Variants of an antibody Fv against a Larkinella LytTR family transcriptional regulator

The target was a LytTR family transcriptional regulator from Larkinella: MLIPSSSSSGSVTSDSVLQLYFRGSRQHVFQSSDLVCLQGDGNYTWLHWRDHPSIIMPKTLKQLAGILPAESFARVHRNSIVNCQYVERVERLKTGLGAIHLKNGMVVPISRRRWELIYDLLRNA

The starting Fv, with its heavy chain (HC) and light chain (LC) each numbered sequentially, was: VH: QVQLVQSGAEVKKPGASVKVSCKAFGYTFTTYLMHWVRQAPGQGLEWVGWIFPFDSFTRYAQKFQGRVTMTRDTSISTAYMELSRLRSDDTAVYYCARSTLTFPGIFDSWGQGTMVTVSS VL: DIQMTQSPSSVSASVGDRVTIACQASQYINNYVNWYQQRPGKAPQLLIYATSNLQSGVPSRFSGSGSGTDFTLTINSLQPEDFATYYCQQHYKTTITFGGGTKLEIK

Here is the predicted structure of the unmutated complex.
Amino acid sequence: MLIPSSSSSGSVTSDSVLQLYFRGSRQHVFQSSDLVCLQGDGNYTWLHWRDHPSIIMPKTLKQLAGILPAESFARVHRNSIVNCQYVERVERLKTGLGAIHLKNGMVVPISRRRWELIYDLLRNA
Amino acid sequence: QVQLVQSGAEVKKPGASVKVSCKAFGYTFTTYLMHWVRQAPGQGLEWVGWIFPFDSFTRYAQKFQGRVTMTRDTSISTAYMELSRLRSDDTAVYYCARSTLTFPGIFDSWGQGTMVTVSS
Amino acid sequence: DIQMTQSPSSVSASVGDRVTIACQASQYINNYVNWYQQRPGKAPQLLIYATSNLQSGVPSRFSGSGSGTDFTLTINSLQPEDFATYYCQQHYKTTITFGGGTKLEIK
């Protein structure tokens, strides 16, 4: 997580233009700073936006991860990537699993394998 | 100019299966989602599921999981919904409806509906 | 699943009246509500998407408003052709559910 909180008045956020192609249709242009969360669904991925209804993409989570600013997005589960800008809080569940609460109200699991890394990333940024 | 034309009414006995078709006109069939929505007589609308005709990827409402199969034939721009192990409460009009991938919950075109009656 | 509760279940009104139909979601759904009109014996038709945007060809006497959990459809100056059942529908994230419908009867 590389969006520095210490530059608040002149804040620098990682942002890039996402050009999303849908077969047989026009290219759609979005900003990565508006993308809250990606959730894999087989060979498809749901894109959850701040200010747009969720979009279903015929691309894998791995394929979409390759076009995201690596500094702003974290893979928290085999099926989920979150934009660190939209993390509200992180909690440890009694089951030993972690959960991320996003500013859009979504709750996303953290895999056991990724817990320590994600916790350190989000607390030490 | 967009038009969705469905197969005719069906009468079935409990335990049978039904397969409803929806033929698409006036747009590229493989680039839009196709949804199925049903309406029991005098009742509201209930979403059944969707298929993406390009690759047959499907999602079904939990209530129908295990009883519904959605397929398509891209050579004739036709989507199908098959519902098995029919019971009397499956009596309904079944609609196809399309959406884009970017607005997958906005149903901008609907078929005329297919009445399926399940009676003993 | 997100429950959508419509009220009233039916309403009788006269031509020229203003009618308001309410829809309440069981949880926050931002503005991701659509409205459909279904005339007797016909398929539903999209009237309004994303709470307040009129679909092409829909008369300006129809309007929608709301946010979060509470949404309304308003018909100003009711016309005889507006006799129909109206459905709200949410499409928040990955789920789709409809309200129970409101039957509008013209006196």
């Amino acid at each position: 997580m590389l969006i520095p909180s210490s530059s608040s008045s002149g804040s620098v956020t990682s942002d890039s233009v996402l050009q999303l192609y849908f077969r047989g249709s026009r290219q759609h242009v979005f900003q990565s700073s508006d993308l809250v969360c990606l959730q894999g669904d087989g060979n498809y991925t749901w894109l959850h936006w701040r200010d747009h209804p969720s979009i279903i993409m015929p691309k894998t989570l791995k394929q979409l991860a390759g076009i995201l600013p690596a500094e702003s997005f974290a893979r928290v589960h085999r099926n989920s990537i979150v934009n660190c800008q939209y993390v509200e809080r992180v909690e440890r569940l009694k089951t030993g699993l972690g959960a991320i609460h996003l500013k859009n109200g979504m709750v996303v699991p953290i895999s056991r394998r990724r817990w320590e890394l994600i916790y350190d990333l989000l607390r030490n940024a | 100019q967009v038009q969705l034309v469905q197969s005719g009414a069906e009468v079935k006995k409990p335990g049978a299966s039904v397969k409803v078709s929806c033929k698409a006109f006036g747009y590229t069939f493989t680039t839009y989602l196709m949804h199925w929505v049903r309406q029991a007589p005098g009742q509201g609308l209930e979403w059944v599921g969707w298929i993406f005709p390009f690759d047959s990827f499907t999602r079904y409402a939990q209530k129908f999981q295990g009883r519904v199969t959605m397929t398509r034939d891209t050579s004739i721009s036709t989507a199908y919904m098959e519902l098995s192990r029919l019971r009397s409460d499956d009596t309904a009009v079944y609609y196809c409806a399309r959406s884009t991938l970017t607005f997958p919950g906005i149903f901008d075109s609907w078929g005329q509906g297919t009445m399926v009656t399940v009676s003993s | 699943d997100i429950q959508m509760t419509q009220s009233p279940s039916s309403v009788s009104a006269s031509v020229g009246d203003r009618v308001t139909i309410a829809c309440q979601a069981s949880q926050y759904i931002n503005n991701y509500v659509n409205w459909y009109q279904q005339r007797p014996g016909k398929a539903p038709q999209l009237l309004i998407y994303a709470t307040s945007n009129l679909q092409s060809g829909v008369p300006s006497r129809f309007s929608g408003s709301g946010s979060g959990t509470d949404f309304t459809l308003t018909i100003n100056s009711l016309q005889p052709e507006d006799f129909a059942t109206y459905y709200c529908q949410q499409h928040y994230k990955t789920t789709i559910t409809f309200g129970g419908g409101t039957k509008l009867e013209i006196k």

Every structure and binding outcome described here was predicted by computation, and none was measured.

When HC L101I was put into the starting design, predicted affinity for the target fell. HC Leu101, in CDR-H3, had rested against target Phe22 and Ile56 and formed a main-chain hydrogen bond with the backbone of Ile56. The isoleucine candidate could not be placed reliably, so its contacts were unknown. Isoleucine branches closer to the backbone than leucine, which may have made it an awkward fit beside the target strand. The starting design remained the incumbent.

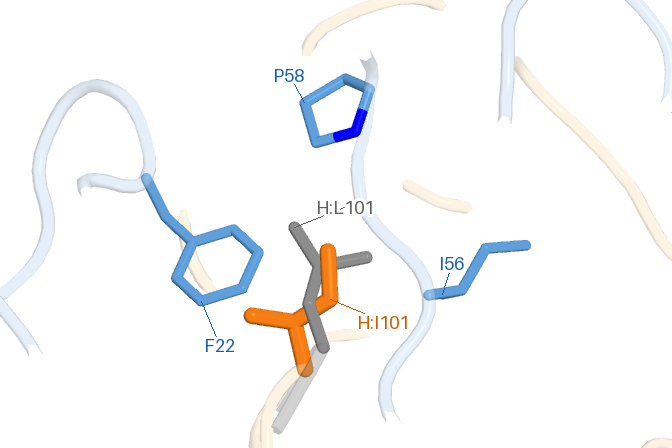
HC L101I, with the old side chain in gray, the new one in orange, and target Phe22, Ile56 and Pro58 in blue. In every panel, a dashed line is a polar contact in that particular model; the text counts only contacts that most of the models share.

The modeled complex suggested that LC H91N with LC T94S loosened binding relative to the incumbent. In CDR-L3, His91 had touched target Pro53, and Thr94 had touched target Trp46. No dependable arrangement emerged for the replacements. Both were smaller, so lost packing was a plausible cause, but neither swap could be blamed individually. Both were dropped.

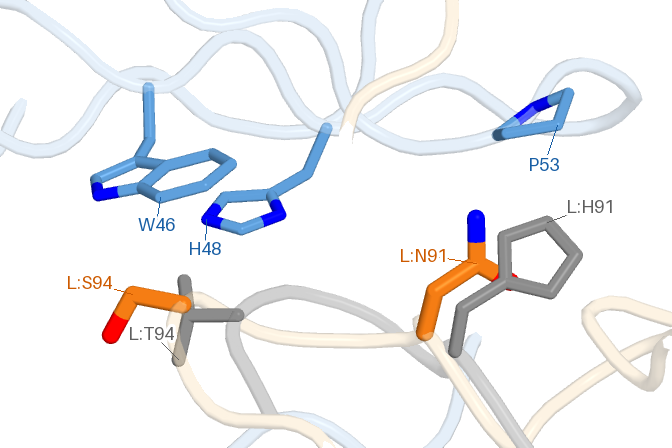
LC H91N and LC T94S, shown with target Trp46, His48 and Pro53.

Modeling suggested that, upon LC I96F, the binder gained affinity for the target. LC Ile96, in CDR-L3, had made no consistent contact with the target, whereas phenylalanine just grazed target Trp46. So light a touch hardly explained the gain, although the larger ring may have filled space or supported the neighboring loops. This candidate became the incumbent.

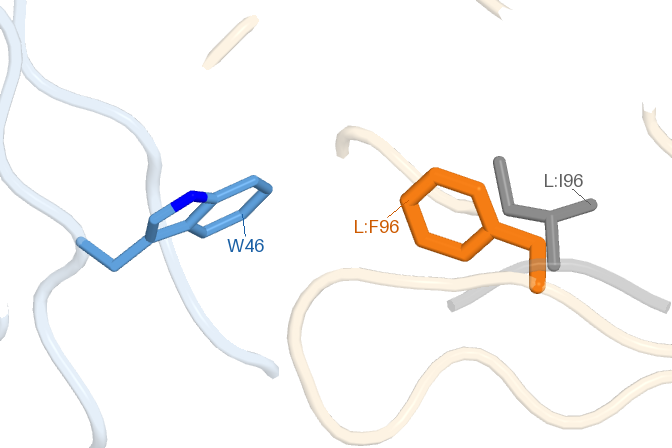
LC I96F, shown with target Trp46.

For LC Y92S, the affinity prediction was a steep decline from the incumbent. LC Tyr92, in CDR-L3, had hydrogen-bonded through its backbone to target Ser54 and through its side chain to the backbone of target Asn104. The serine candidate gave no trustworthy geometry. Serine retains a hydroxyl but holds it much nearer the main chain, probably too far from that target loop. Tyrosine was kept.

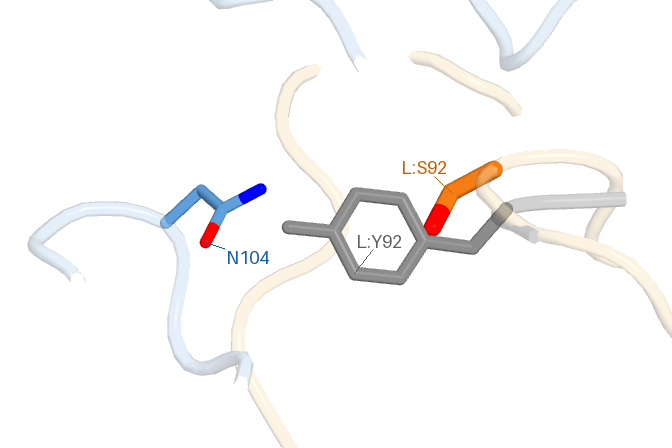
LC Y92S, shown with target Asn104.

The predicted binding outcome for HC F57M with LC K93M, compared with the incumbent, was a wash. At HC position 57, in CDR-H2, methionine lay against target Tyr44 as phenylalanine had. At LC position 93, in CDR-L3, methionine took over the contacts of lysine with target His48 and Met106. This suggested that the lysine had served mainly through its hydrocarbon stem, though opposing effects of the two swaps could have canceled. Neither was carried forward.

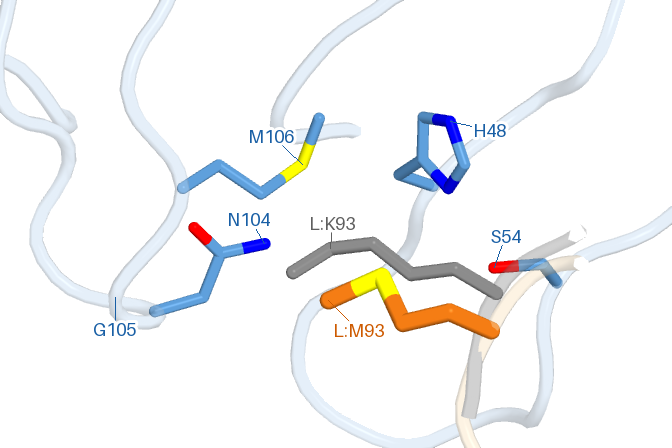
LC K93M, shown with target His48, Ser54, Asn104, Gly105 and Met106.

When HC P104A went into the binder, computed affinity dropped below that of the incumbent. HC Pro104, in CDR-H3, had nestled against target Trp46, Ser54 and Ile56, while alanine reached only Trp46. The backbone hydrogen bond between HC Leu101 and target Ile56 also disappeared. Proline restricts the backbone as well as offering a nonpolar surface, so it may have both filled this site and held the loop in shape. The swap was discarded.

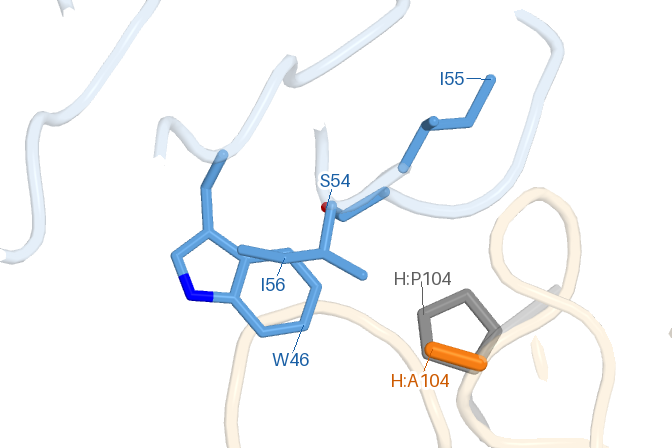
HC P104A, shown with target Trp46, Ser54, Ile55 and Ile56.

The model indicated that HC T102N weakened binding versus the incumbent. HC Thr102, in CDR-H3, had sat among target Phe22, His28 and Ile55. The position of the asparagine was too uncertain to interpret. A polar amide probably suited these largely nonpolar neighbors less well than the compact, methyl-bearing threonine. The incumbent stood.

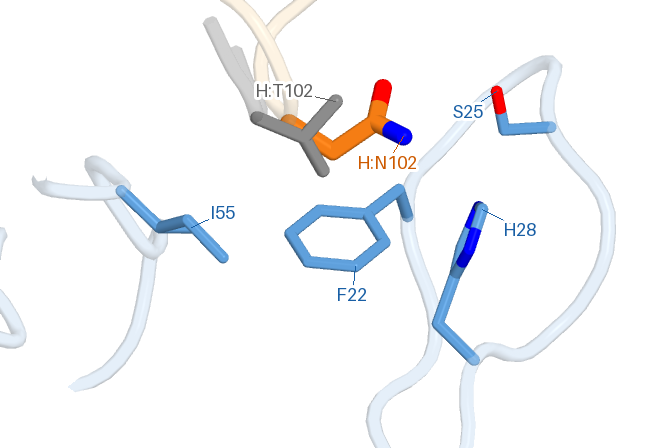
HC T102N, shown with target Phe22, Ser25, His28 and Ile55.

Modeling suggested that, with HC F54D, the binder gained affinity over the incumbent. HC Phe54, in CDR-H2, had leaned on Arg23 in a target loop. Aspartate formed a salt bridge with that arginine, and HC Thr30 in CDR-H1 acquired a hydrogen bond to it too. An aromatic ring can lie favorably against arginine, but here a complementary charge appeared to serve better. The swap joined LC I96F in the new incumbent.

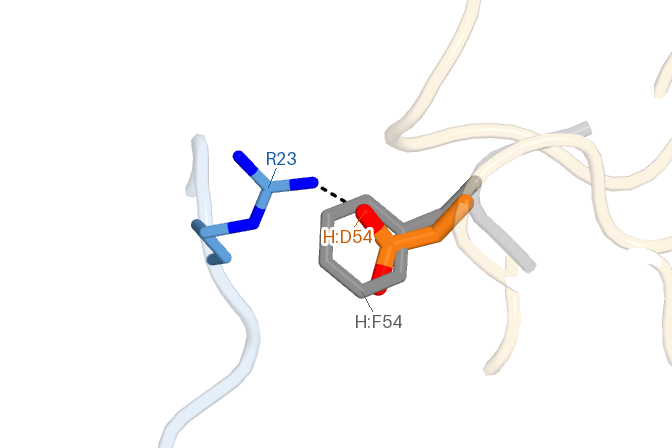
HC F54D, shown with target Arg23.

For LC Y32R, the affinity prediction was a decline from the incumbent. LC Tyr32, in CDR-L1, had packed against target His52 and Pro53 and hydrogen-bonded to the backbone of target Asp51 and His52. Arginine preserved the packing and the bond to His52 but lost the bond to Asp51. Elsewhere, HC Thr30 lost its bond to target Arg23. A flexible, charged chain may have matched this loop less well than a flat ring, and no salt bridge with target Asp51 appeared in compensation. The swap was not kept.

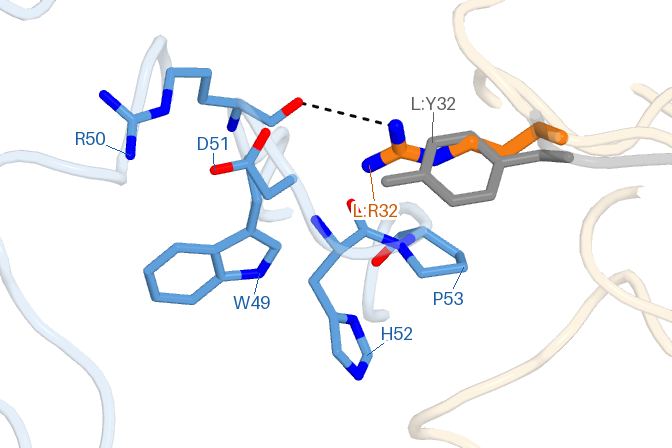
LC Y32R, shown with target Trp49, Arg50, Asp51, His52 and Pro53.

The computed binding outcome for HC F57Y, set against the incumbent, was a gain. HC Phe57 had contacted Asp41 and Tyr44, both in target strands. Tyrosine kept those contacts, added a hydrogen bond to Asp41 and reached target Ile56. HC Trp50 and HC Arg59 also came to rest against target Trp46. The added hydroxyl seemed to give the carboxylate a partner without sacrificing the packing of the ring. This candidate became the incumbent.

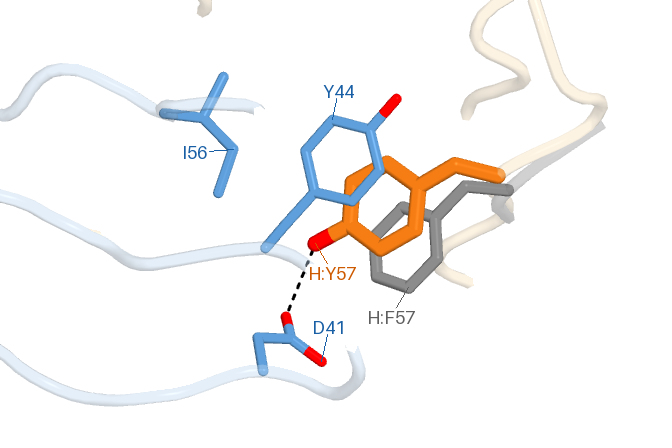
HC F57Y, shown with target Asp41, Tyr44 and Ile56.

When LC Y32F and LC K93L were put into the incumbent together, predicted affinity rose. LC Phe32 gave up the hydrogen bond from tyrosine to the backbone of target His52, but lay against target Asp51 as well as His52 and Pro53. LC Leu93 contacted target His48 and Met106, where the lysine in the incumbent had reached only Met106. Hydrogen bonds also appeared from LC Asn30 to the backbone of target Arg50, and from LC Tyr92 to the backbone of target Asn104, a contact seen earlier but absent from the incumbent. Better packing and these neighboring bonds may have outweighed the lost hydroxyl, though the credit could not be divided between the swaps. Both were carried forward.

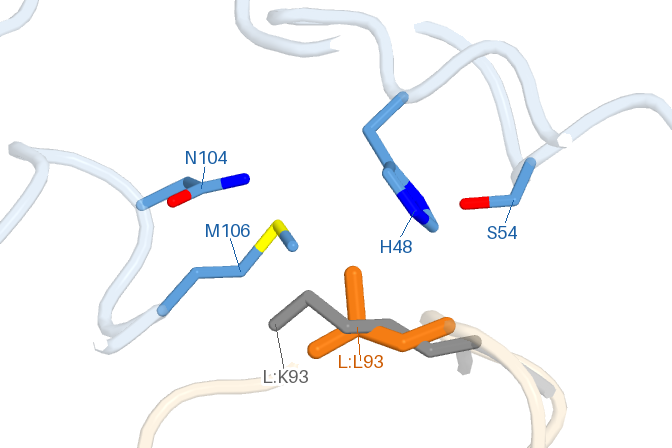
LC K93L, shown with target His48, Ser54, Asn104 and Met106.

The modeled complex suggested that HC L101Y greatly loosened binding versus the incumbent. HC Leu101 had fitted against target Phe22, Ile56 and Pro58 while pairing its backbone with that of Ile56. Tyrosine only brushed target Phe22, Arg23, Ile55 and Ile56, and the backbone bond was gone. The disturbance spread, as HC Thr30 and HC Thr31 lost their contacts with target Arg23 and HC Tyr57 lost its packing against target Asp41. The ring was probably too bulky for the site and displaced the surrounding loops. Together with the isoleucine result, this pointed to a preference for the particular shape of leucine, which stayed.

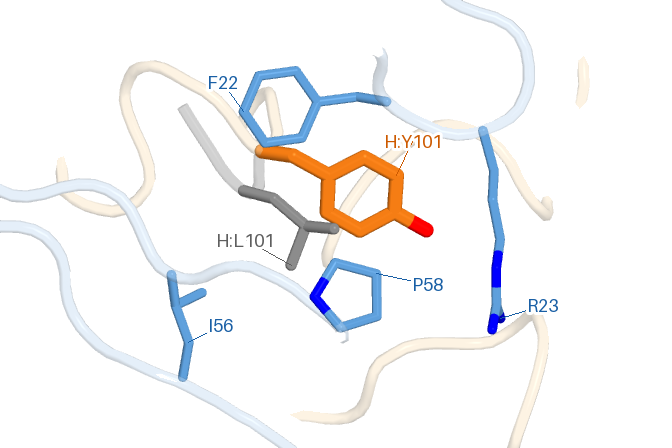
HC L101Y, shown with target Phe22, Arg23, Ile56 and Pro58.

Modeling suggested that, upon HC F52Y, the binder retained about the same affinity as the incumbent. Either ring at this CDR-H2 position lay against target Tyr44. Unlike the hydroxyl added at HC position 57, this one found no hydrogen-bonding partner on the target, which may explain why the same chemical change brought no benefit here. The incumbent was unchanged.

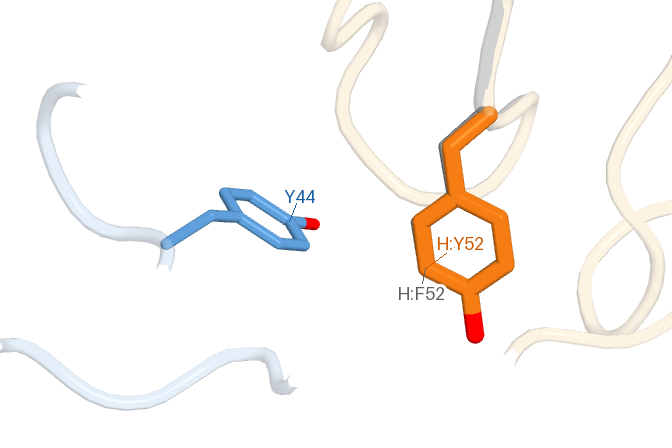
HC F52Y, shown with target Tyr44.

For HC P104L, the affinity prediction was a step down from the incumbent. Leucine touched target Trp46 and Ile56, just as proline had, but packing was lost elsewhere: HC Trp50 with target Ile56, HC Leu101 with target Pro58, and HC Phe103 with target Pro53. Since both the smaller alanine and the larger leucine disrupted contacts made by other residues, proline likely mattered for the conformation it gave CDR-H3. It was retained.

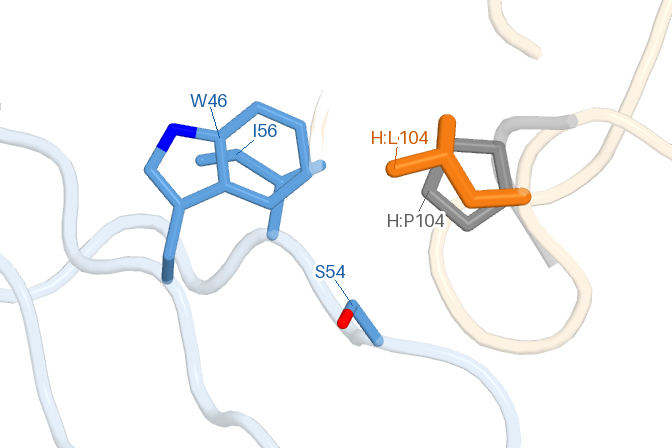
HC P104L, shown with target Trp46, Ser54 and Ile56.

The best design overall carried HC F54D and F57Y together with LC Y32F, K93L and I96F. It was predicted to bind far better than the starting design, and its interface was modeled with confidence. Its sequence was: VH: QVQLVQSGAEVKKPGASVKVSCKAFGYTFTTYLMHWVRQAPGQGLEWVGWIFPDDSYTRYAQKFQGRVTMTRDTSISTAYMELSRLRSDDTAVYYCARSTLTFPGIFDSWGQGTMVTVSS VL: DIQMTQSPSSVSASVGDRVTIACQASQYINNFVNWYQQRPGKAPQLLIYATSNLQSGVPSRFSGSGSGTDFTLTINSLQPEDFATYYCQQHYLTTFTFGGGTKLEIK

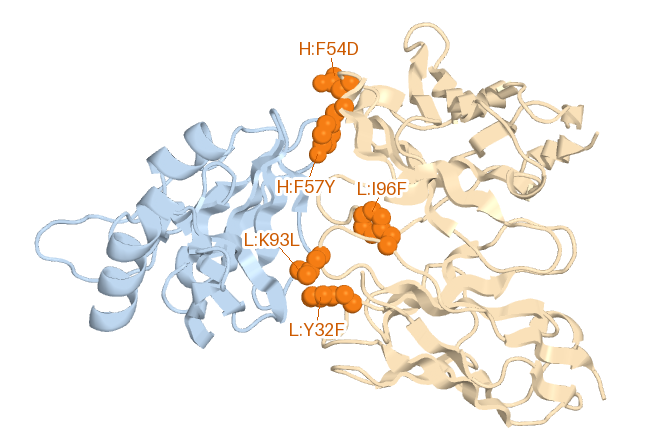
The whole final complex, with the target in pale blue, the binder in pale orange and the side chains that differ from the start as orange spheres.

Taken together, the predictions favored a binder with a closely fitted CDR-H3 on the nonpolar surface around target Phe22, Trp46 and Ile56. That meant leucine at HC 101, with its backbone bonded to target Ile56, compact threonine at HC 102, and proline at HC 104. Around that core they favored polar groups with definite partners: aspartate at HC 54 for target Arg23, tyrosine at HC 57 for target Asp41, and tyrosine at LC 92 for the backbone of target Asn104. Elsewhere in the light chain they favored phenylalanine at LC 96 near target Trp46 and, as a pair, phenylalanine at LC 32 against the target loop from Asp51 to Pro53 and leucine at LC 93 against target His48 and Met106.

The predictions argued most strongly against a bulky ring at HC 101 and a short side chain at LC 92. They also disfavored isoleucine at HC 101, an amide at HC 102, replacing the proline at HC 104, arginine at LC 32, and shrinking LC His91 and Thr94 together.